# Reading a Minibinder Interface with RadC

The target is the DNA repair protein RadC from Zymomonas, or possibly one domain of it.

Target sequence: MKLSLAISDRQESRHHRGCVRCLEDAIGLFEWRFVGLKIEQVHIAYMTSEGNILAVIGENVGDHLMSYLDVRNILRHAIILSADSLIVAHNHPSGDPTPSYMDKETTRRLALVTRMAGIQLIDHLIFANKKCQSFHSIGLL

Starting minibinder: MIYIKFNKNNFPYFIKLTKEHKEVILKALDGKPIKKEELEGFPEEVVDIIFTLIGLMKEEKGKSREEIAKKVKERLKKIN

Predicted structure:
């Protein structure tokens, strides 16, 4: 619950330096965070309606995949940060970026709750073996 | 009304939030008790929303709780 400023604390500047306007921007924002990982991890970008990054926060899902994603915590962060939109990213250590059933179901649940609160889940990105699969690109968002 | 695209069975569908759904959502945001009968006939997705909010409102305290509830109510009012 004290994670809202984690990304800002690692920079030499307190200014947000990025804006996400396209898929390539989003890939650049997330890809380096998953290099060398042997377990699944989740990062969420909280953004304004213009795509300005308010925060990128890592979620602890342990070894049990996206099914343990805390939708309530994400909603709380988004509201407190005054976010208008989100991008979720996680990795598949297997090297296969294909969304699993649980990836799809968890994403559907998150999109449901955030959309009710007027917050748009823009995309869900899966990183695997230097590849990226976008949910939006294949019609899942 | 809100049209929420979901990939249920790999094709999209939509859920409309009715006035009755919104009334119970508002009760959840206010921390008011909700009886099981008030949820009868509600789509599973709407029930999921309501329980998510109930849990969130129980976890939050003070200014944070008030801020979250206020912001969600404002956004809910803009949905036709």
């Amino acid at each position: 619950m004290k994670l809202s400023l984690a990304i800002s604390d690692r920079q030499e500047s307190r200014h947000h330096r990025g804006c996400v306007r396209c898929l390539e921007d989003a890939i650049g924002l997330f890809e380096w965070r998953f290099v060398g990982l042997k377990i699944e991890q989740v990062h969420i970008a909280y953004m304004t309606s213009e795509g300005n990054i308010l925060a990128v926060i890592g979620e602890n899902v342990g070894d049990h995949l996206m099914s343990y994603l805390d939708v309530r915590n994400i909603l709380r962060h988004a509201i407190i940060l005054s976010a208008d939109s989100l991008i979720v990213a996680h990795n598949h250590p297997s090297g296969d970026p294909t969304p699993s059933y649980m990836d799809k179901e968890t994403t559907r649940r998150l999109a449901l709750v955030t959309r009710m609160a007027g917050i748009q889940l823009i995309d869900h990105l899966i990183f695997a073996n230097k590849k990226c699969q976008s949910f939006h690109s294949i019609g899942l968002l | 009304m809100i049209y929420i695209k979901f990939n249920k069975n790999n094709f999209p569908y939509f859920i409309k939030l009715t006035k009755e759904h919104k009334e119970v959502i508002l009760k959840a945001l206010d921390g008011k008790p909700i009886k099981k009968e008030e949820l009868e006939g509600f789509p599973e997705e709407v029930v999921d929303i309501i329980f998510t909010l109930i849990g969130l409102m129980k976890e939050e305290k003070g200014k944070s709780r008030e801020e979250i509830a206020k912001k969600v109510k404002e956004r809910l009012k803009k949905i036709n």

All structures and binding outcomes described here come from computation, and none has been measured.

## Step 1: V72L

V72, in helix 3 of the binder, rests against the target's I79 and M116. What does one more carbon do in V72L?

It is predicted to strengthen binding greatly over the starting design, and this variant becomes the reference, the design on which further mutations are made and judged. Leucine keeps target I79 and trades M116 for L75, while the binder's R75 also comes to lie against target I79. The longer side chain probably fits this hydrophobic face of the target helix more closely.

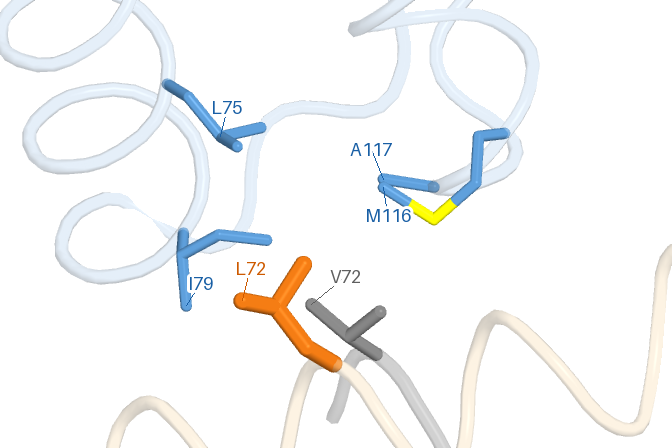
V72L, with the old side chain in gray, the new one in orange, and target residues L75, I79, M116 and A117 in blue. In every panel, a dashed line is a polar contact in that particular model; the discussion ignores those that don't recur across predictions.

## Step 2: N10W and K71I

The binder's loop residue N10 only grazes target L140, and K71 in helix 3 leans on target I79. How does the design fare when N10W and K71I make both more hydrophobic?

Together they are predicted to weaken binding sharply, so neither is kept. W10 reaches the target's Q120 and L141, and I71 stays on target I79. The binder shifts, bringing its Y3 onto the target but parting its L56 from target L75 and its R75 from target I79. Those losses may outweigh the gains, though neither mutation can be blamed alone.

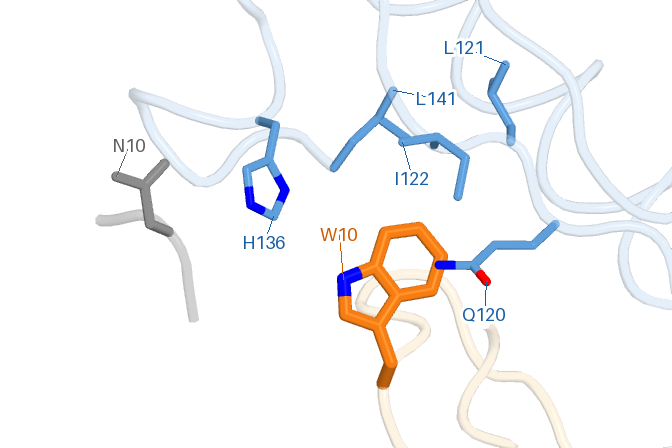
N10W, with the old binder laid onto the new pose, near target Q120, L121, I122, H136 and L141.

## Step 3: R75Y

From helix 3, the binder's R75 lies against target I79, A117 and I119 and hydrogen bonds to the backbone of A83 and A117. Can an aromatic ring take over this job in R75Y?

Binding is predicted to weaken greatly, and arginine stays. Tyrosine touches the target's M116, A117 and G118 but makes neither hydrogen bond. Arginine's tip can donate to several backbone carbonyls at once, which a single hydroxyl on a rigid ring probably cannot match.

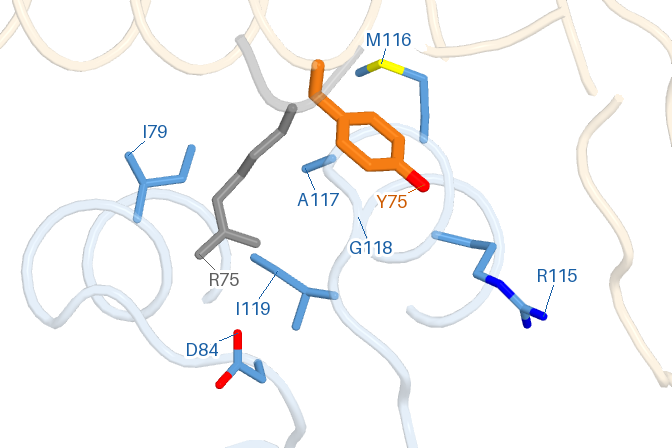
R75Y among target residues I79, D84, M116, A117, G118 and I119.

## Step 4: L56Q

L56, in the binder's helix 2, sits against target L75. What follows when L56Q puts a polar amide in its place?

The mutation is predicted to weaken binding by a wide margin and is dropped. In a shifted pose, glutamine leaves L75 to touch target R72 and hydrogen bond to its backbone, while the binder's Y3 gains contacts with target V20, R21 and C22. An amide is costly to pull out of water, and the new bonds may not repay that cost.

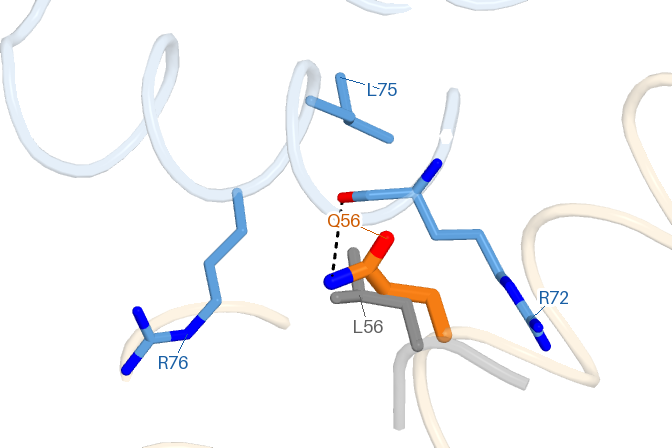
L56Q beside target residues R72, L75 and R76.

## Step 5: E60F

E60, in the binder loop after helix 2, lies against target R76 and forms a salt bridge with it. Aromatic rings can also pair with arginine, so what does E60F do?

It is predicted to weaken binding severely, and glutamate is retained. The model cannot place this variant reliably, so there are no new contacts to interpret. Losing the charge pair with R76 is a plausible cause.

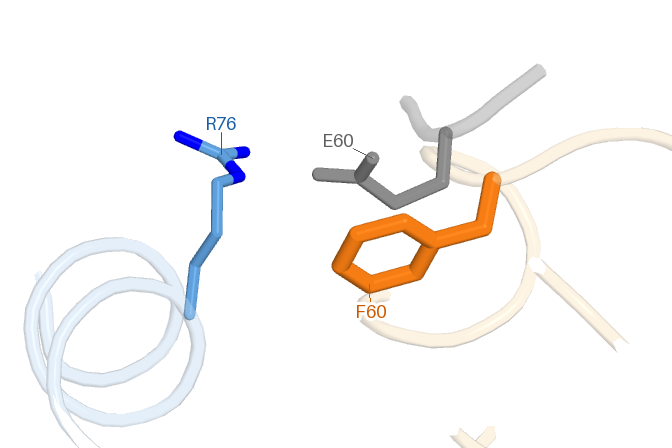
E60F with target residue R76.

## Step 6: R75I

The binder's R75 combines hydrogen bonds to the target backbone at A83 and A117 with packing against target I79, A117 and I119. Is a purely hydrophobic side chain, as in R75I, enough here?

A large weakening of binding is predicted, and the reference stands. The binder moves, and isoleucine touches only target A117. Since tyrosine also lost the hydrogen bonds and fared poorly, the site appears to need both the reach and the polar tip of arginine.

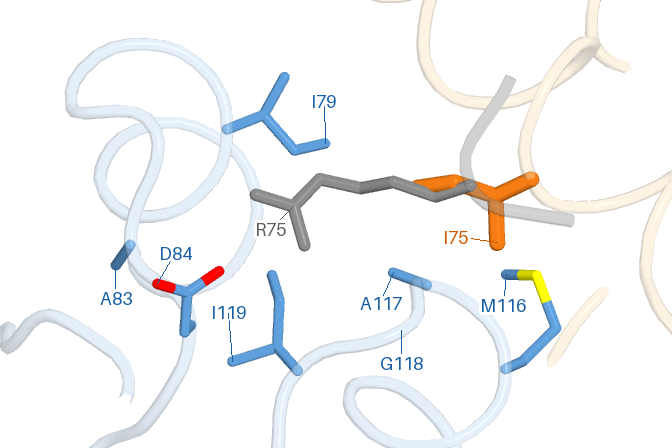
R75I among target residues I79, A83, D84, A117 and I119.

## Step 7: I49Y

I49, in the binder's helix 2, contacts L112 and M116 on a target helix. How does this surface respond to the larger ring of I49Y?

The mutation is predicted to strengthen binding greatly and joins V72L in the reference. Tyrosine lies on target V113 and M116, and the pose adjusts so that the binder's E45 and D48 form salt bridges with target R108 and R109, respectively. Some packing by binder T52, L53 and L56 is lost. The benefit may therefore come from how the whole helix is seated as much as from the ring itself.

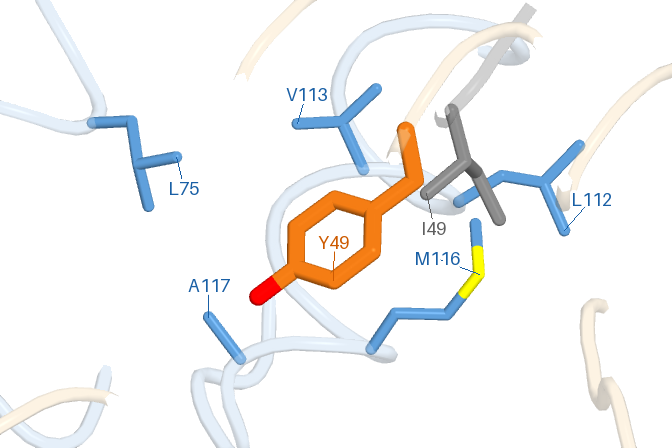
I49Y against target residues L75, L112, V113, M116 and A117.

## Step 8: Y49W

The binder's Y49 now covers target V113 and M116. What happens when Y49W enlarges the ring further?

Tryptophan is predicted to weaken binding markedly, so tyrosine remains. W49 keeps both partners, adds target A117 and hydrogen bonds to the backbone of V113. However, the binder shifts and its R75 loses a salt bridge with target D84. The extra bulk seems to gain local contacts at the expense of the fit elsewhere.

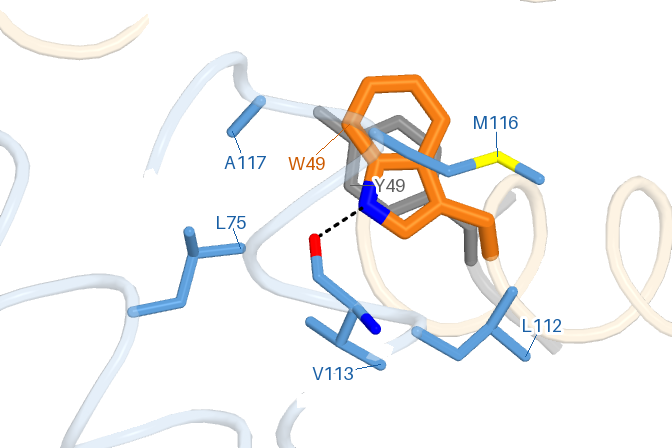
Y49W against target residues L75, L112, V113, M116 and A117.

## Step 9: Y13W

Y13, in a binder loop, touches the target's R108, A111, L112 and L141 and hydrogen bonds to the backbone of L140. What does the same exchange of rings, Y13W, do here?

Predicted binding hardly changes, and the reference keeps Y13. Tryptophan holds only target R108 and L112, while the neighboring binder residue F14 picks up target R115. The loop may be adaptable enough to offset what is lost.

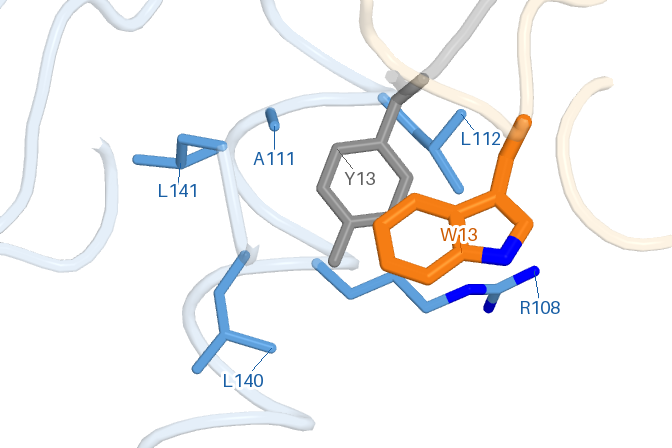
Y13W near target residues R108, A111, L112, L140 and L141.

## Step 10: T52R

T52, in the binder's helix 2, rests on target R72. How does a long, positively charged side chain do in T52R?

It is predicted to weaken binding substantially and is set aside. R52 reaches target V71 and V113 but brings its charge close to target R109, and the binder's E59 stops packing against target R72. Repulsion is a likely cause, and crowding may add to it.

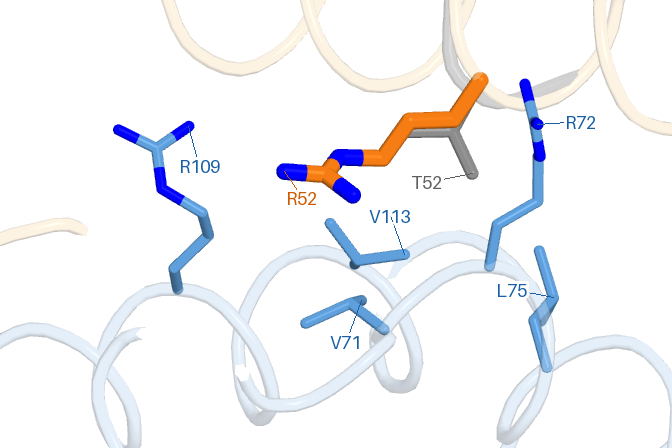
T52R among target residues V71, R72, L75, R109 and V113.

## Step 11: I4Y and T52V

I4, in the binder's N-terminal loop, has no lasting contact with the target, while T52 touches target R72. What comes of making I4Y and T52V together?

The pair is predicted to strengthen binding, and both enter the reference. Y4 settles among the target's V20, R21, C22, L23, A26, I87, I122, D123 and H136. It hydrogen bonds to D123, and its backbone pairs with that of R21. V52, close to threonine in size and shape, still touches target R72. The new contacts suggest that tyrosine anchors a loose segment, but neither mutation is tested alone, so the credit belongs to the pair.

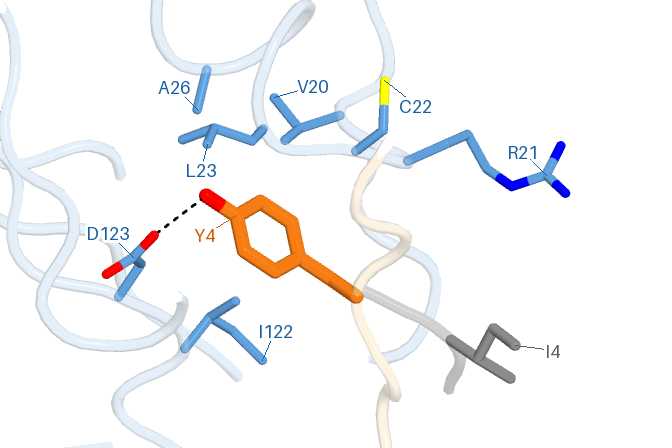
I4Y among target residues V20, R21, C22, L23, A26, I122 and D123.

## Step 12: K5S

The binder's loop residue K5 makes a backbone hydrogen bond to target Q120. Does shortening it and removing its charge with K5S matter?

Binding is predicted to stay about the same, and the reference keeps lysine. Serine makes the same bond, presumably because a main-chain contact asks little of the side chain.

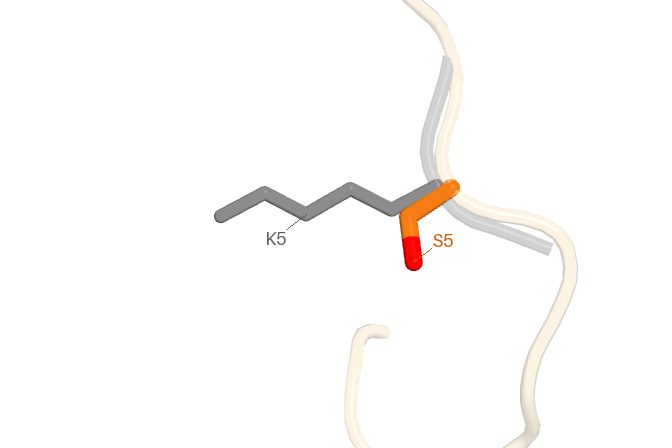
K5S, with no target residue close enough to be drawn.

## Step 13: N7K

In the same binder loop, N7 also hydrogen bonds through its backbone to target Q120. What is the effect of adding a positive charge with N7K?

No real change in binding is predicted, so N7 stays. Lysine has no stable partner on the target, and the binder's N-terminus rearranges, with M1 exchanging target C22 and E24 for L23, H136 and S137. These gains and losses may roughly cancel.

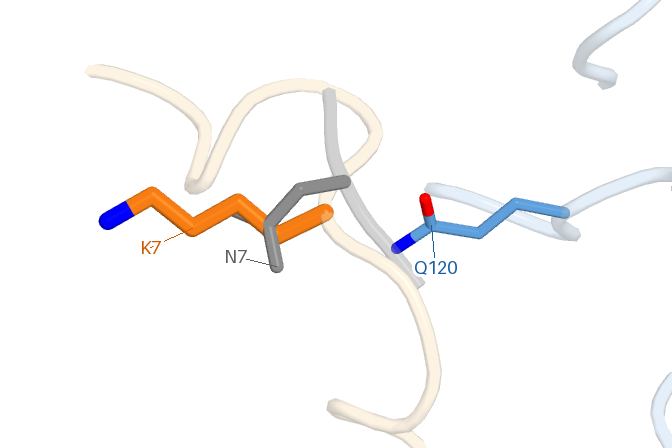
N7K beside target residue Q120.

## Step 14: E59R

E59, in the binder's helix 2, lies against target R72 and forms a salt bridge with it. What does reversing the charge with E59R do?

It leaves predicted binding about level and is not carried forward. Arginine still touches target R72, now with like charges close together, but it finds a salt bridge with target D70. One charge pair probably stands in for the other.

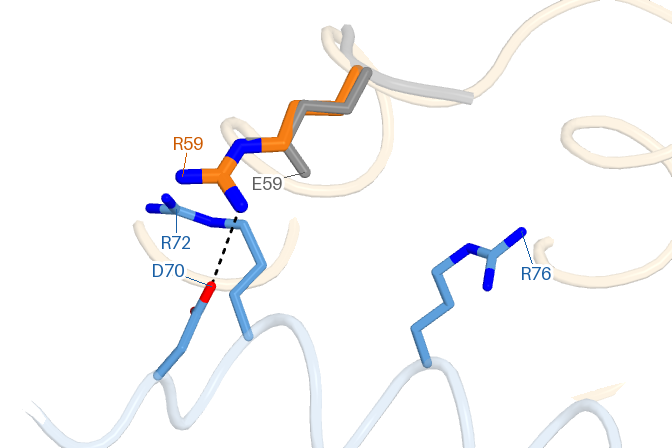
E59R near target residues D70, R72 and R76.

## Step 15: V52W

The binder's V52 contacts target R72 from helix 2. How does this position take a large but uncharged side chain in V52W?

The mutation is predicted to weaken binding greatly, and valine is kept. Tryptophan touches target R72 and L75, but the binder's L17 loses target M116 and its I68 loses target I79. With arginine also faring badly here, size looks like a shared problem.

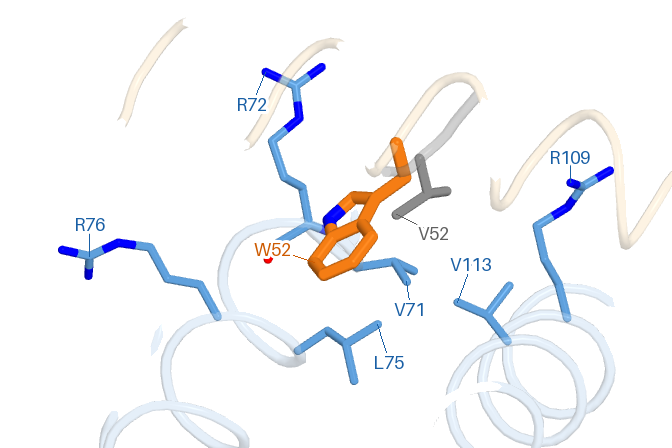
V52W among target residues V71, R72, L75, R76, R109 and V113.

## Step 16: N7T

The binder's N7 meets the target through its backbone hydrogen bond to Q120. What changes when N7T puts a small, branched residue into this loop?

Predicted binding is essentially unchanged, and the reference stays as it is. Threonine preserves the bond to Q120. Asparagine, lysine and threonine all perform alike, which suggests that this side chain contributes little.

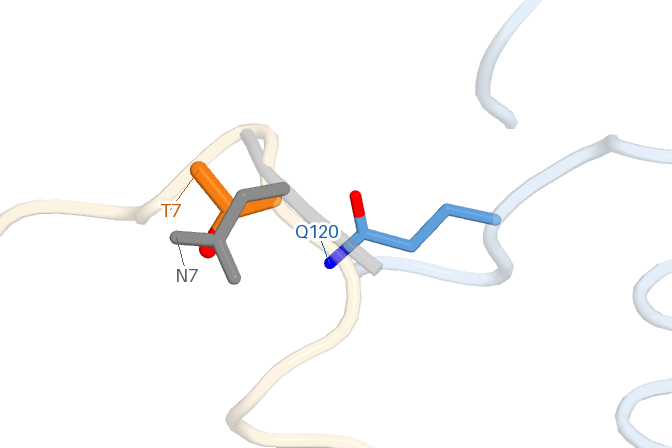
N7T beside target residue Q120.

## What the predictions favor

The best design overall is the reference from step 11, which carries I4Y, I49Y, T52V and V72L. It is predicted to bind far more strongly than the start, and its interface is modelled with confidence.

Final sequence: MIYYKFNKNNFPYFIKLTKEHKEVILKALDGKPIKKEELEGFPEEVVDYIFVLIGLMKEEKGKSREEIAKKLKERLKKIN

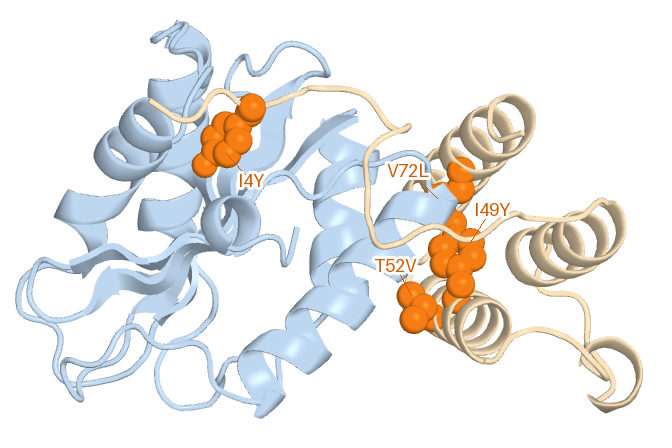
The whole final complex, with the target in pale blue, the binder in pale orange and the side chains that differ from the start as orange spheres.

Against the hydrophobic helical surface formed by the target's L75, I79, V113, M116 and A117, the predictions favor side chains of carefully matched size. Binder position 72 does better with leucine than valine, and position 49 does better with tyrosine than with either isoleucine or tryptophan. Nearby, position 56 favors leucine over glutamine, and position 52 favors a small residue such as valine or threonine.

Around that surface, the favored design meets the target's R108, R109, R72 and R76 with the binder's acidic E45, D48, E59 and E60. Of the two varied, E60 appears important, whereas E59 tolerates arginine, probably because target D70 is within reach. Binder position 75 favors arginine, which bonds to the target backbone at A83 and A117 and pairs with D84. In the binder's N-terminal loop, tyrosine at position 4 is favored, at least alongside V52, while positions 5, 7 and 13 tolerate the mutations tried.

The predictions argue against bulky residues at binder position 52, tryptophan at 49, a polar amide at 56, the combination of N10W and K71I, and trading the charged groups of E60 or R75 for hydrophobic or aromatic ones. They tend to reward a larger side chain only when the rest of the interface can still sit well around it.